The target is a HypC/HybG/HupF family hydrogenase formation chaperone from the TACK group.

Target sequence: MCLGVPAKIVSIDKNTMIGIGDFGGVRRRIDLRLVPNVRVGEYVIVHAGAAIGKIDRREAEKTLSIWMEIMGLMGEESVRKTS

Starting minibinder sequence: GEERYRRILERAEKIVERYKREGSEGAKIFAENILRAVETLYRIYEETGGNIEDVFDYVIYNPQ

Here is the predicted structure of the unmutated complex.
């Protein structure tokens, strides 16, 4: 499975090159070593915990919409299984 | 279960078809990739007892 999810960079620790990325409302830590010139407010594609490239804001927002809709299906269909 | 998975897959196919018809080239590619992943995502969701956060973290952090 080769899936890259976009995130908006909300903070960067320049000493560790760890940032906080916002994945459509869910915030997680991201390794930024492969995009050392990234700035807060820019968007990156994240794979395996690391940002692997920058992405245009409009493209990132479109991709995040798909992502959030699919993840919402999982939670929405979470009627408790009695297994 | 199988029934819940099939409902999720059917709805995911509809979402993806919408983005394939209306989306940019990048969004179409992502939609195709996530549709191929739906089975794996659902399996993880089931194995974790319905924990959406674990599915999210699997996608973000798993190296494949």
């Amino acid at each position: 499975m080769c899936l890259g999810v976009p995130a908006k960079i909300v903070s960067i620790d320049k000493n560790t090159m760890i940032g906080i990325g916002d994945f459509g409302g869910v915030r997680r830590r991201i390794d930024l070593r492969l995009v050392p010139n990234v700035r807060v407010g820019e968007y990156v594609i994240v794979h395996a915990g690391a940002a692997i490239g920058k992405i245009d804001r409009r493209e990132a927002e479109k991709t995040l919409s798909i992502w959030m809709e699919i993840m919402g299906l999982m939670g929405e269909e979470s009627v408790r299984k009695t297994s | 279960g199988e029934e819940r998975y099939r409902r999720i897959l059917e709805r995911a196919e509809k979402i993806v078809e919408r983005y394939k018809r209306e989306g940019s080239e990048g969004a179409k590619i992502f939609a195709e990739n996530i549709l191929r992943a739906v089975e794996t995502l659902y399996r993880i969701y089931e194995e974790t007892g319905g924990n959406i956060e674990d599915v999210f973290d699997y996608v973000i952090y798993n190296p494949q």

All structures and outcomes here are computed, and none is confirmed by experiment.

## Variant 1: I15L

Binder I15, in helix 1, rests against target E69, I70 and L73. If I15L is applied, binding is predicted to go down. Leucine keeps only E69, suggesting that its different branching fits the nonpolar patch less well in this setting. The starting sequence remains the working design.

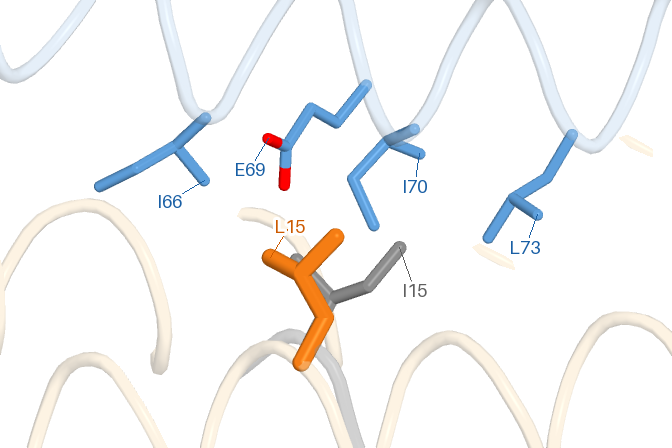
I15L beside target I66, E69, I70 and L73, with the old side chain gray, the new one orange and target residues blue. Only one of the repeated predictions is pictured each time, with dashes for its possible hydrogen bonds; the text goes by what most predictions agree on, which may be fewer bonds.

## Variant 2: A37G and D57L

Binder A37 (helix 2) contacts target M1, and D57 (helix 3) forms a salt bridge with target R28. The pair makes predicted binding much weaker and is dropped. G37 only grazes M1, while L57 meets R28 without pairing its charge. Either loss could contribute, as could glycine's tendency to loosen helices.

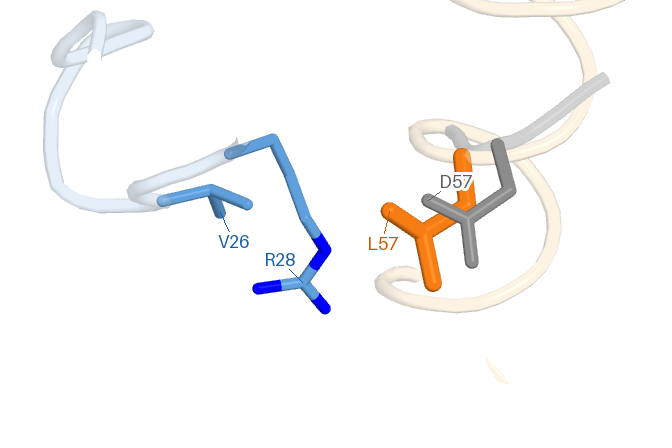
D57L beside target V26 and R28.

## Variant 3: R4K and Y58E

Binder R4 (helix 1) hydrogen-bonds to the backbone of target E77, and Y58 (helix 3) lies against target M1. Together the swaps seem to diminish predicted affinity and are not kept. K4 hardly reaches the target, and E58 makes no lasting contact. Removing a ring from beside methionine is a plausible cost, although neither swap is isolated.

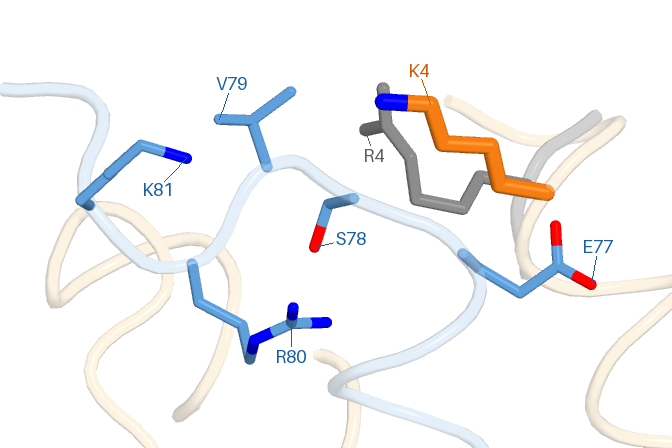
R4K near target E77, S78, R80 and K81.

## Variant 4: I8V and Q64G

Binder I8 (helix 1) contacts target M74 and E77, while the terminal Q64 contacts target M1 and H47. With both swaps applied, binding is expected to go down. V8 loses M74 and G64 merely brushes M1, so reduced packing at either site may be responsible. The working design is unchanged.

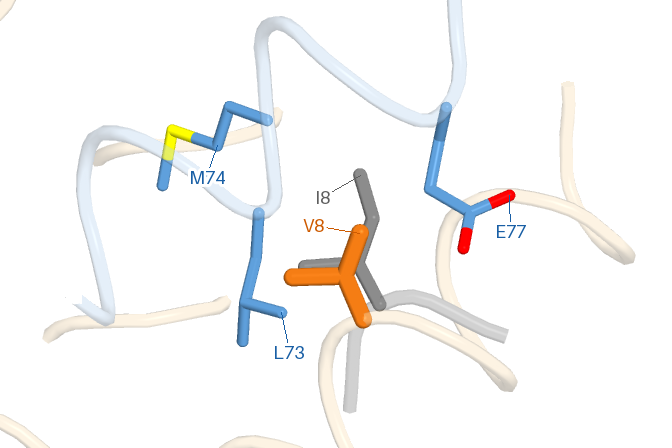
I8V beside target L73, M74 and E77.

## Variant 5: I8V and F56L

I8V, beside target M74 and E77, now accompanies a swap at binder F56 (helix 3), which touches target F23, V26, R28, W67 and M71. The pair makes predicted binding stronger, and both swaps enter the working design. V8 meets target L73 and E77, while L56 sits among target V5, F23, V26 and W67. Leucine may fit this hydrophobic pocket better than a rigid ring, but the gain cannot be assigned to either swap alone.

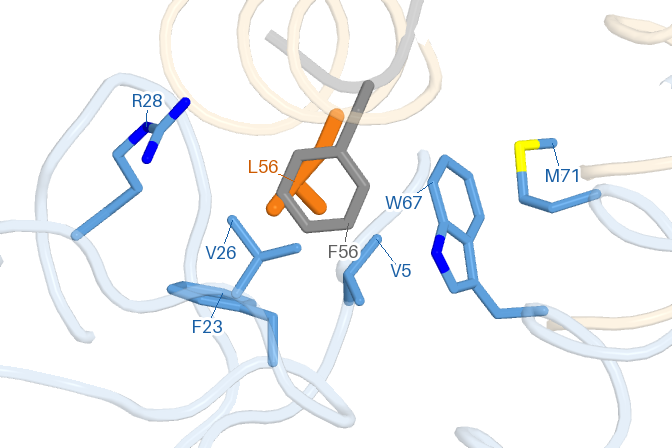
F56L among target V5, F23, V26, R28, W67 and M71.

## Variant 6: A27V

Binder A27 (helix 2) is only just within reach of target E59, K62, T63 and I66. A27V seems to enhance modelled affinity and is carried forward. Valine rests against E59 and K62, probably filling space along the nonpolar stems of these charged side chains. Binder T40 also gains contact with target M1.

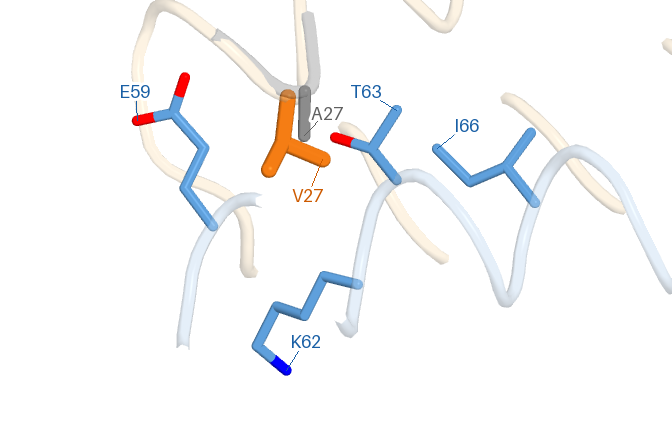
A27V beside target E59, K62, T63 and I66.

## Variant 7: G26I

Binder G26 (helix 2) grazes target E59. If G26I is applied, predicted binding stays roughly flat. Isoleucine makes fuller contact with E59, but binder Y45 loses target S78, and these changes may offset each other. Glycine stays.

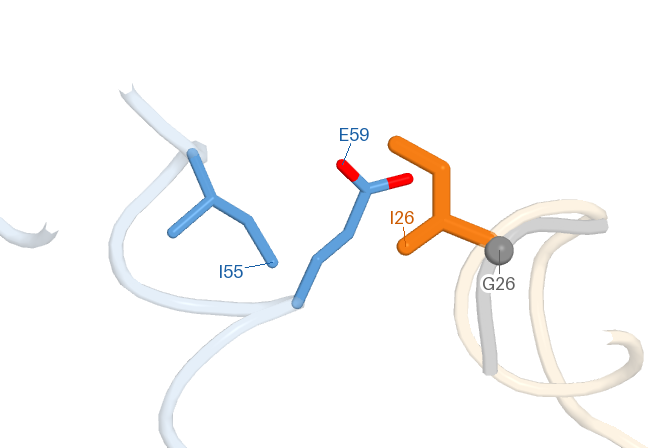
G26I near target I55 and E59.

## Variant 8: I15L

In the current working design, binder I15 contacts target E69 and I70. Here I15L makes predicted binding little different and is not adopted. Leucine retains both neighbours. The contrast with variant 1 may arise because I70 is preserved and isoleucine has already lost its contact with target L73.

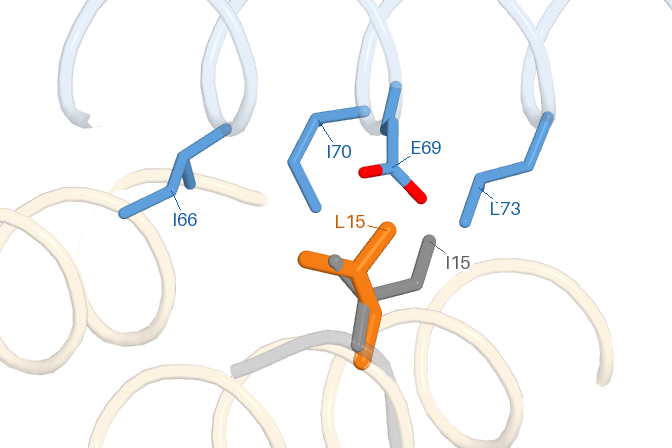
I15L beside target I66, E69, I70 and L73.

## Variant 9: R4W and A12V

In binder helix 1, R4 now skims target K81, and A12 lightly touches target I70 and L73. The pair seems to diminish predicted affinity sharply and is discarded. W4 lies against K81 and V12 against I70, while binder R7 loses its packing against target E77. These contacts do not readily explain so large a drop, though crowding at position 12 is possible.

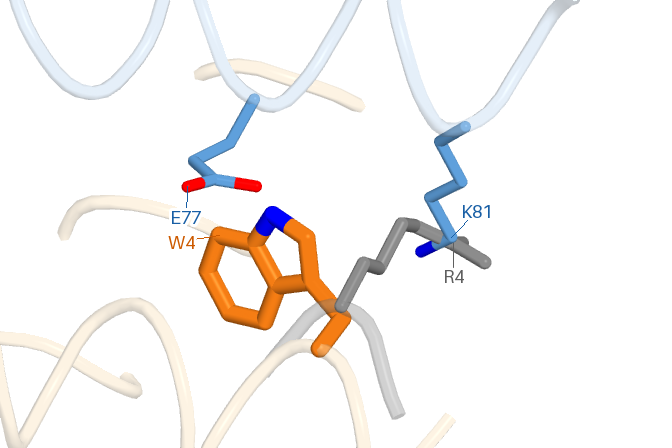
R4W near target E77 and K81.

## Variant 10: F30L and P63G

Binder F30 (helix 2) nestles among target L3, G4, V5, T63, I66 and W67, while P63, in the binder's tail, brushes target H47 and A48. With both swaps, binding is predicted to fall steeply, and neither is kept. L30 retains only T63, whereas G63 keeps the same light contacts. An underfilled pocket is the likely cost, although a more flexible tail could contribute.

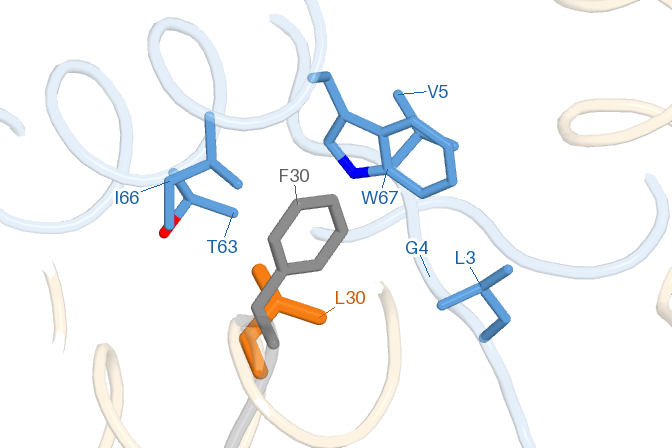
F30L among target L3, G4, V5, T63, I66 and W67.

## Variant 11: R11W and V55R

Binder R11 (helix 1) touches target L73 and forms salt bridges with target E76 and E77; binder V55 (helix 3) contacts target M71. The swaps make predicted binding far weaker and are dropped. The binder cannot be placed reliably, so its new contacts are unknown. Removing charge pairs and introducing a charge beside methionine may both be harmful.

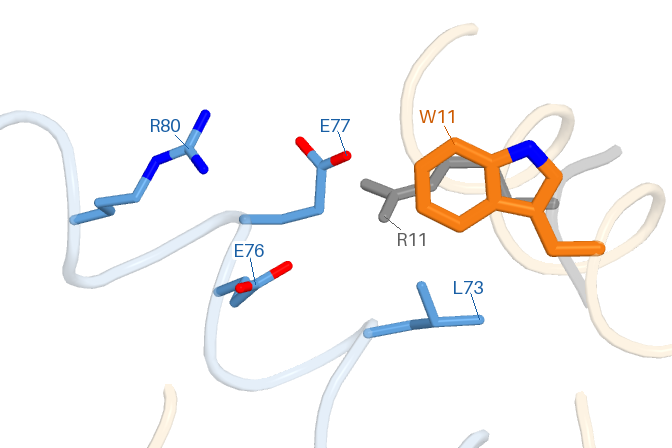
R11W with target L73, E76, E77 and R80.

## Variant 12: F30Q and Y45H

In binder helix 2, F30 fills the pocket around target L3 and W67, and Y45 contacts target M74, G75 and S78. The pair seems to diminish computed affinity greatly and is not retained. Q30 keeps only T63, and H45 only M74. The parallel with variant 10 suggests that the pocket needs a large hydrophobic ring, though neither variant changes F30 alone.

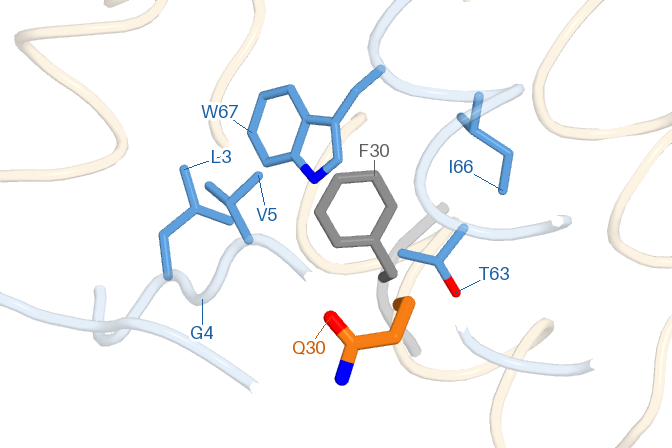
F30Q among target L3, G4, V5, T63, I66 and W67.

## Variant 13: R4G

Binder R4 makes only glancing contact with target K81. If R4G is applied, binding is expected to stay about level. G4 skims target E77, and contacts shift elsewhere: binder E46 gains a salt bridge to K81 as binder R11 loses its bridge to E77. R4 appears dispensable here, but remains in the working design.

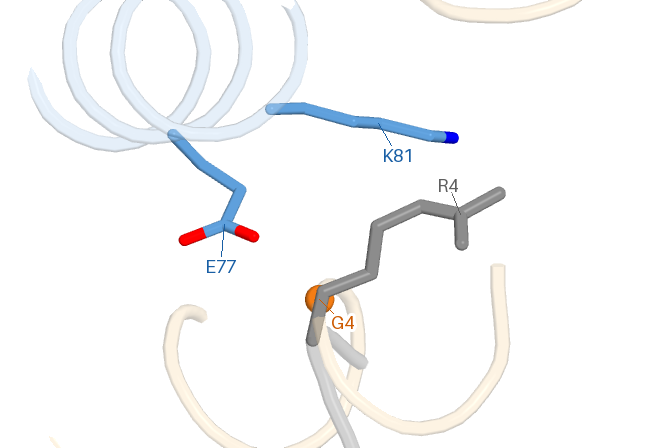
R4G near target E77 and K81.

## Variant 14: R7G

Binder R7 (helix 1) forms a salt bridge with target E77 but also lies near the positive target R80. R7G makes predicted binding essentially no different and is not kept. Glycine scarcely reaches E77, so losing the attraction may be balanced by relieving the repulsion.

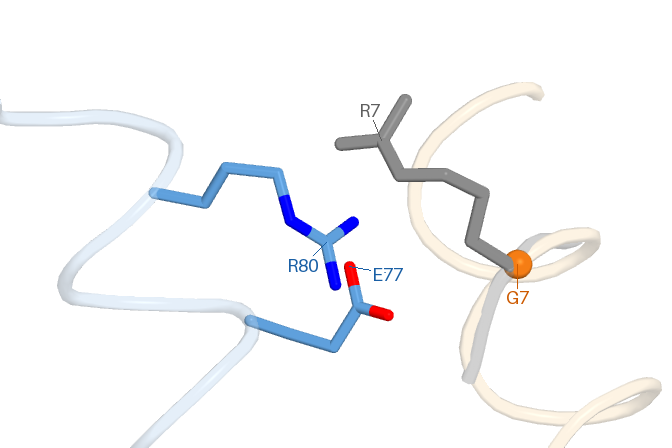
R7G near target E77 and R80.

## Variant 15: I15Y and D57Y

Binder I15 contacts target E69 and I70, and binder D57 pairs with target R28. Together the swaps seem to diminish predicted affinity severely and are discarded. Y15 meets target I66 and E69, and Y57 has no stable partner. E69 also loses its salt bridge to binder R18 and hydrogen bond to binder Y19. Broken polar pairings at both sites probably contribute.

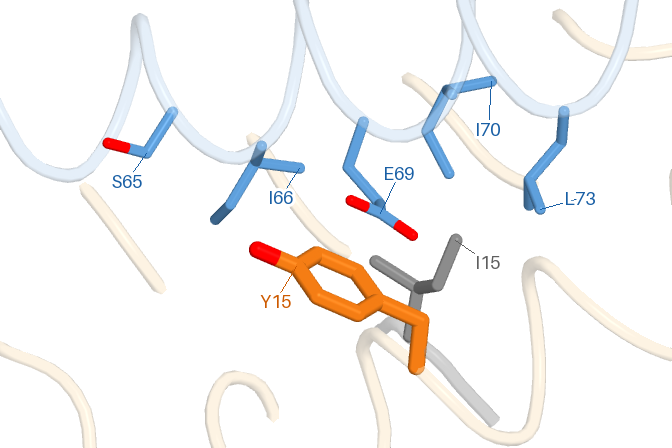
I15Y beside target S65, I66, E69, I70 and L73.

## Variant 16: A12Y and A37V

Binder A12 brushes target I70 and L73, and binder A37 contacts target M1. With both swaps applied, binding is predicted to drop substantially, and both alanines stay. Y12 contacts target I70, L73 and M74 and hydrogen-bonds to the I70 backbone, while binder V37 and T40 both lose M1. Larger side chains at these positions may displace the binder despite the added contacts.

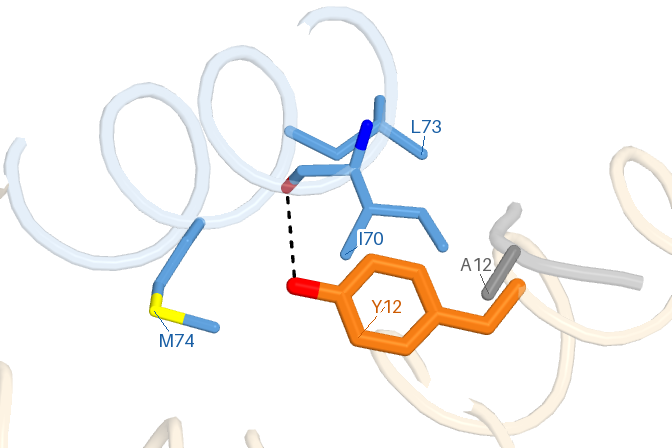
A12Y beside target I70, L73 and M74.

## Variant 17: T48S

Binder T48 (helix 2) has no persistent contact with the target. T48S makes predicted binding about the same and is not adopted. Serine also stays clear of the target, which probably explains the indifference.

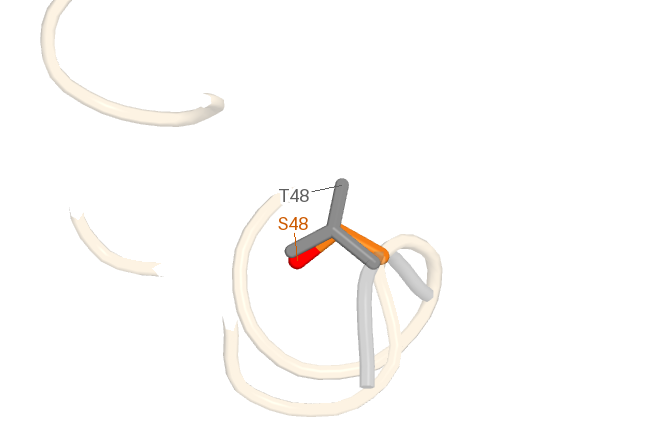
T48S, with no target residue close enough to be drawn.

## What the predictions favor

The best design is variant 6, which carries I8V, A27V and F56L and is predicted to bind far better than the starting design.

Final sequence: GEERYRRVLERAEKIVERYKREGSEGVKIFAENILRAVETLYRIYEETGGNIEDVLDYVIYNPQ

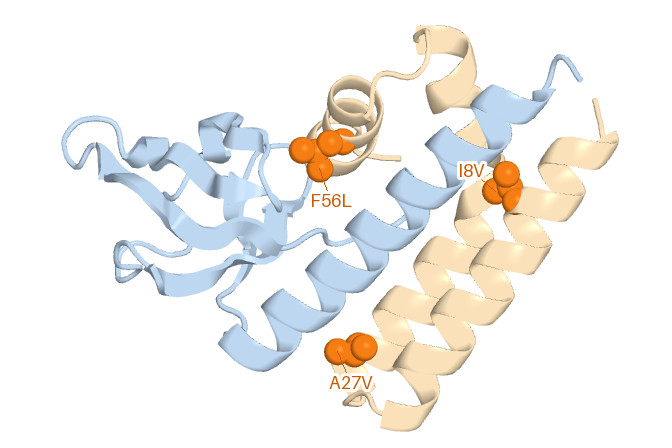
The final complex, with the target pale blue, the binder pale orange and the side chains changed by I8V, A27V and F56L as orange spheres.

The predictions favor a closely fitted hydrophobic core. Binder F30, I34, L56, V59 and I60 cover the surface formed by target L3, V5, F23 and W67, and the I60 backbone hydrogen-bonds to target A48 and G49. Valine at binder position 27 is the only gain shown by a single swap. Paired swaps support phenylalanine at 30, and leucine at 56 together with valine at 8.

Around this core, the favored design keeps complementary charges: binder R11 with target E76 and E77, binder R18 with target E69, and binder E53 and D57 with target R28. It also keeps aliphatic side chains at binder positions 15 and 55, tyrosines at 45 and 58, and small alanines at 12 and 37. Binder positions 4, 7, 26 and 48 tolerate the single swaps tried, without benefit.

The predictions disfavor removing the F30 ring, replacing R11 or D57 with uncharged residues, placing charge at 55 or 58, adding bulk at 12 or 15, and resizing A37, although each warning rests on paired swaps.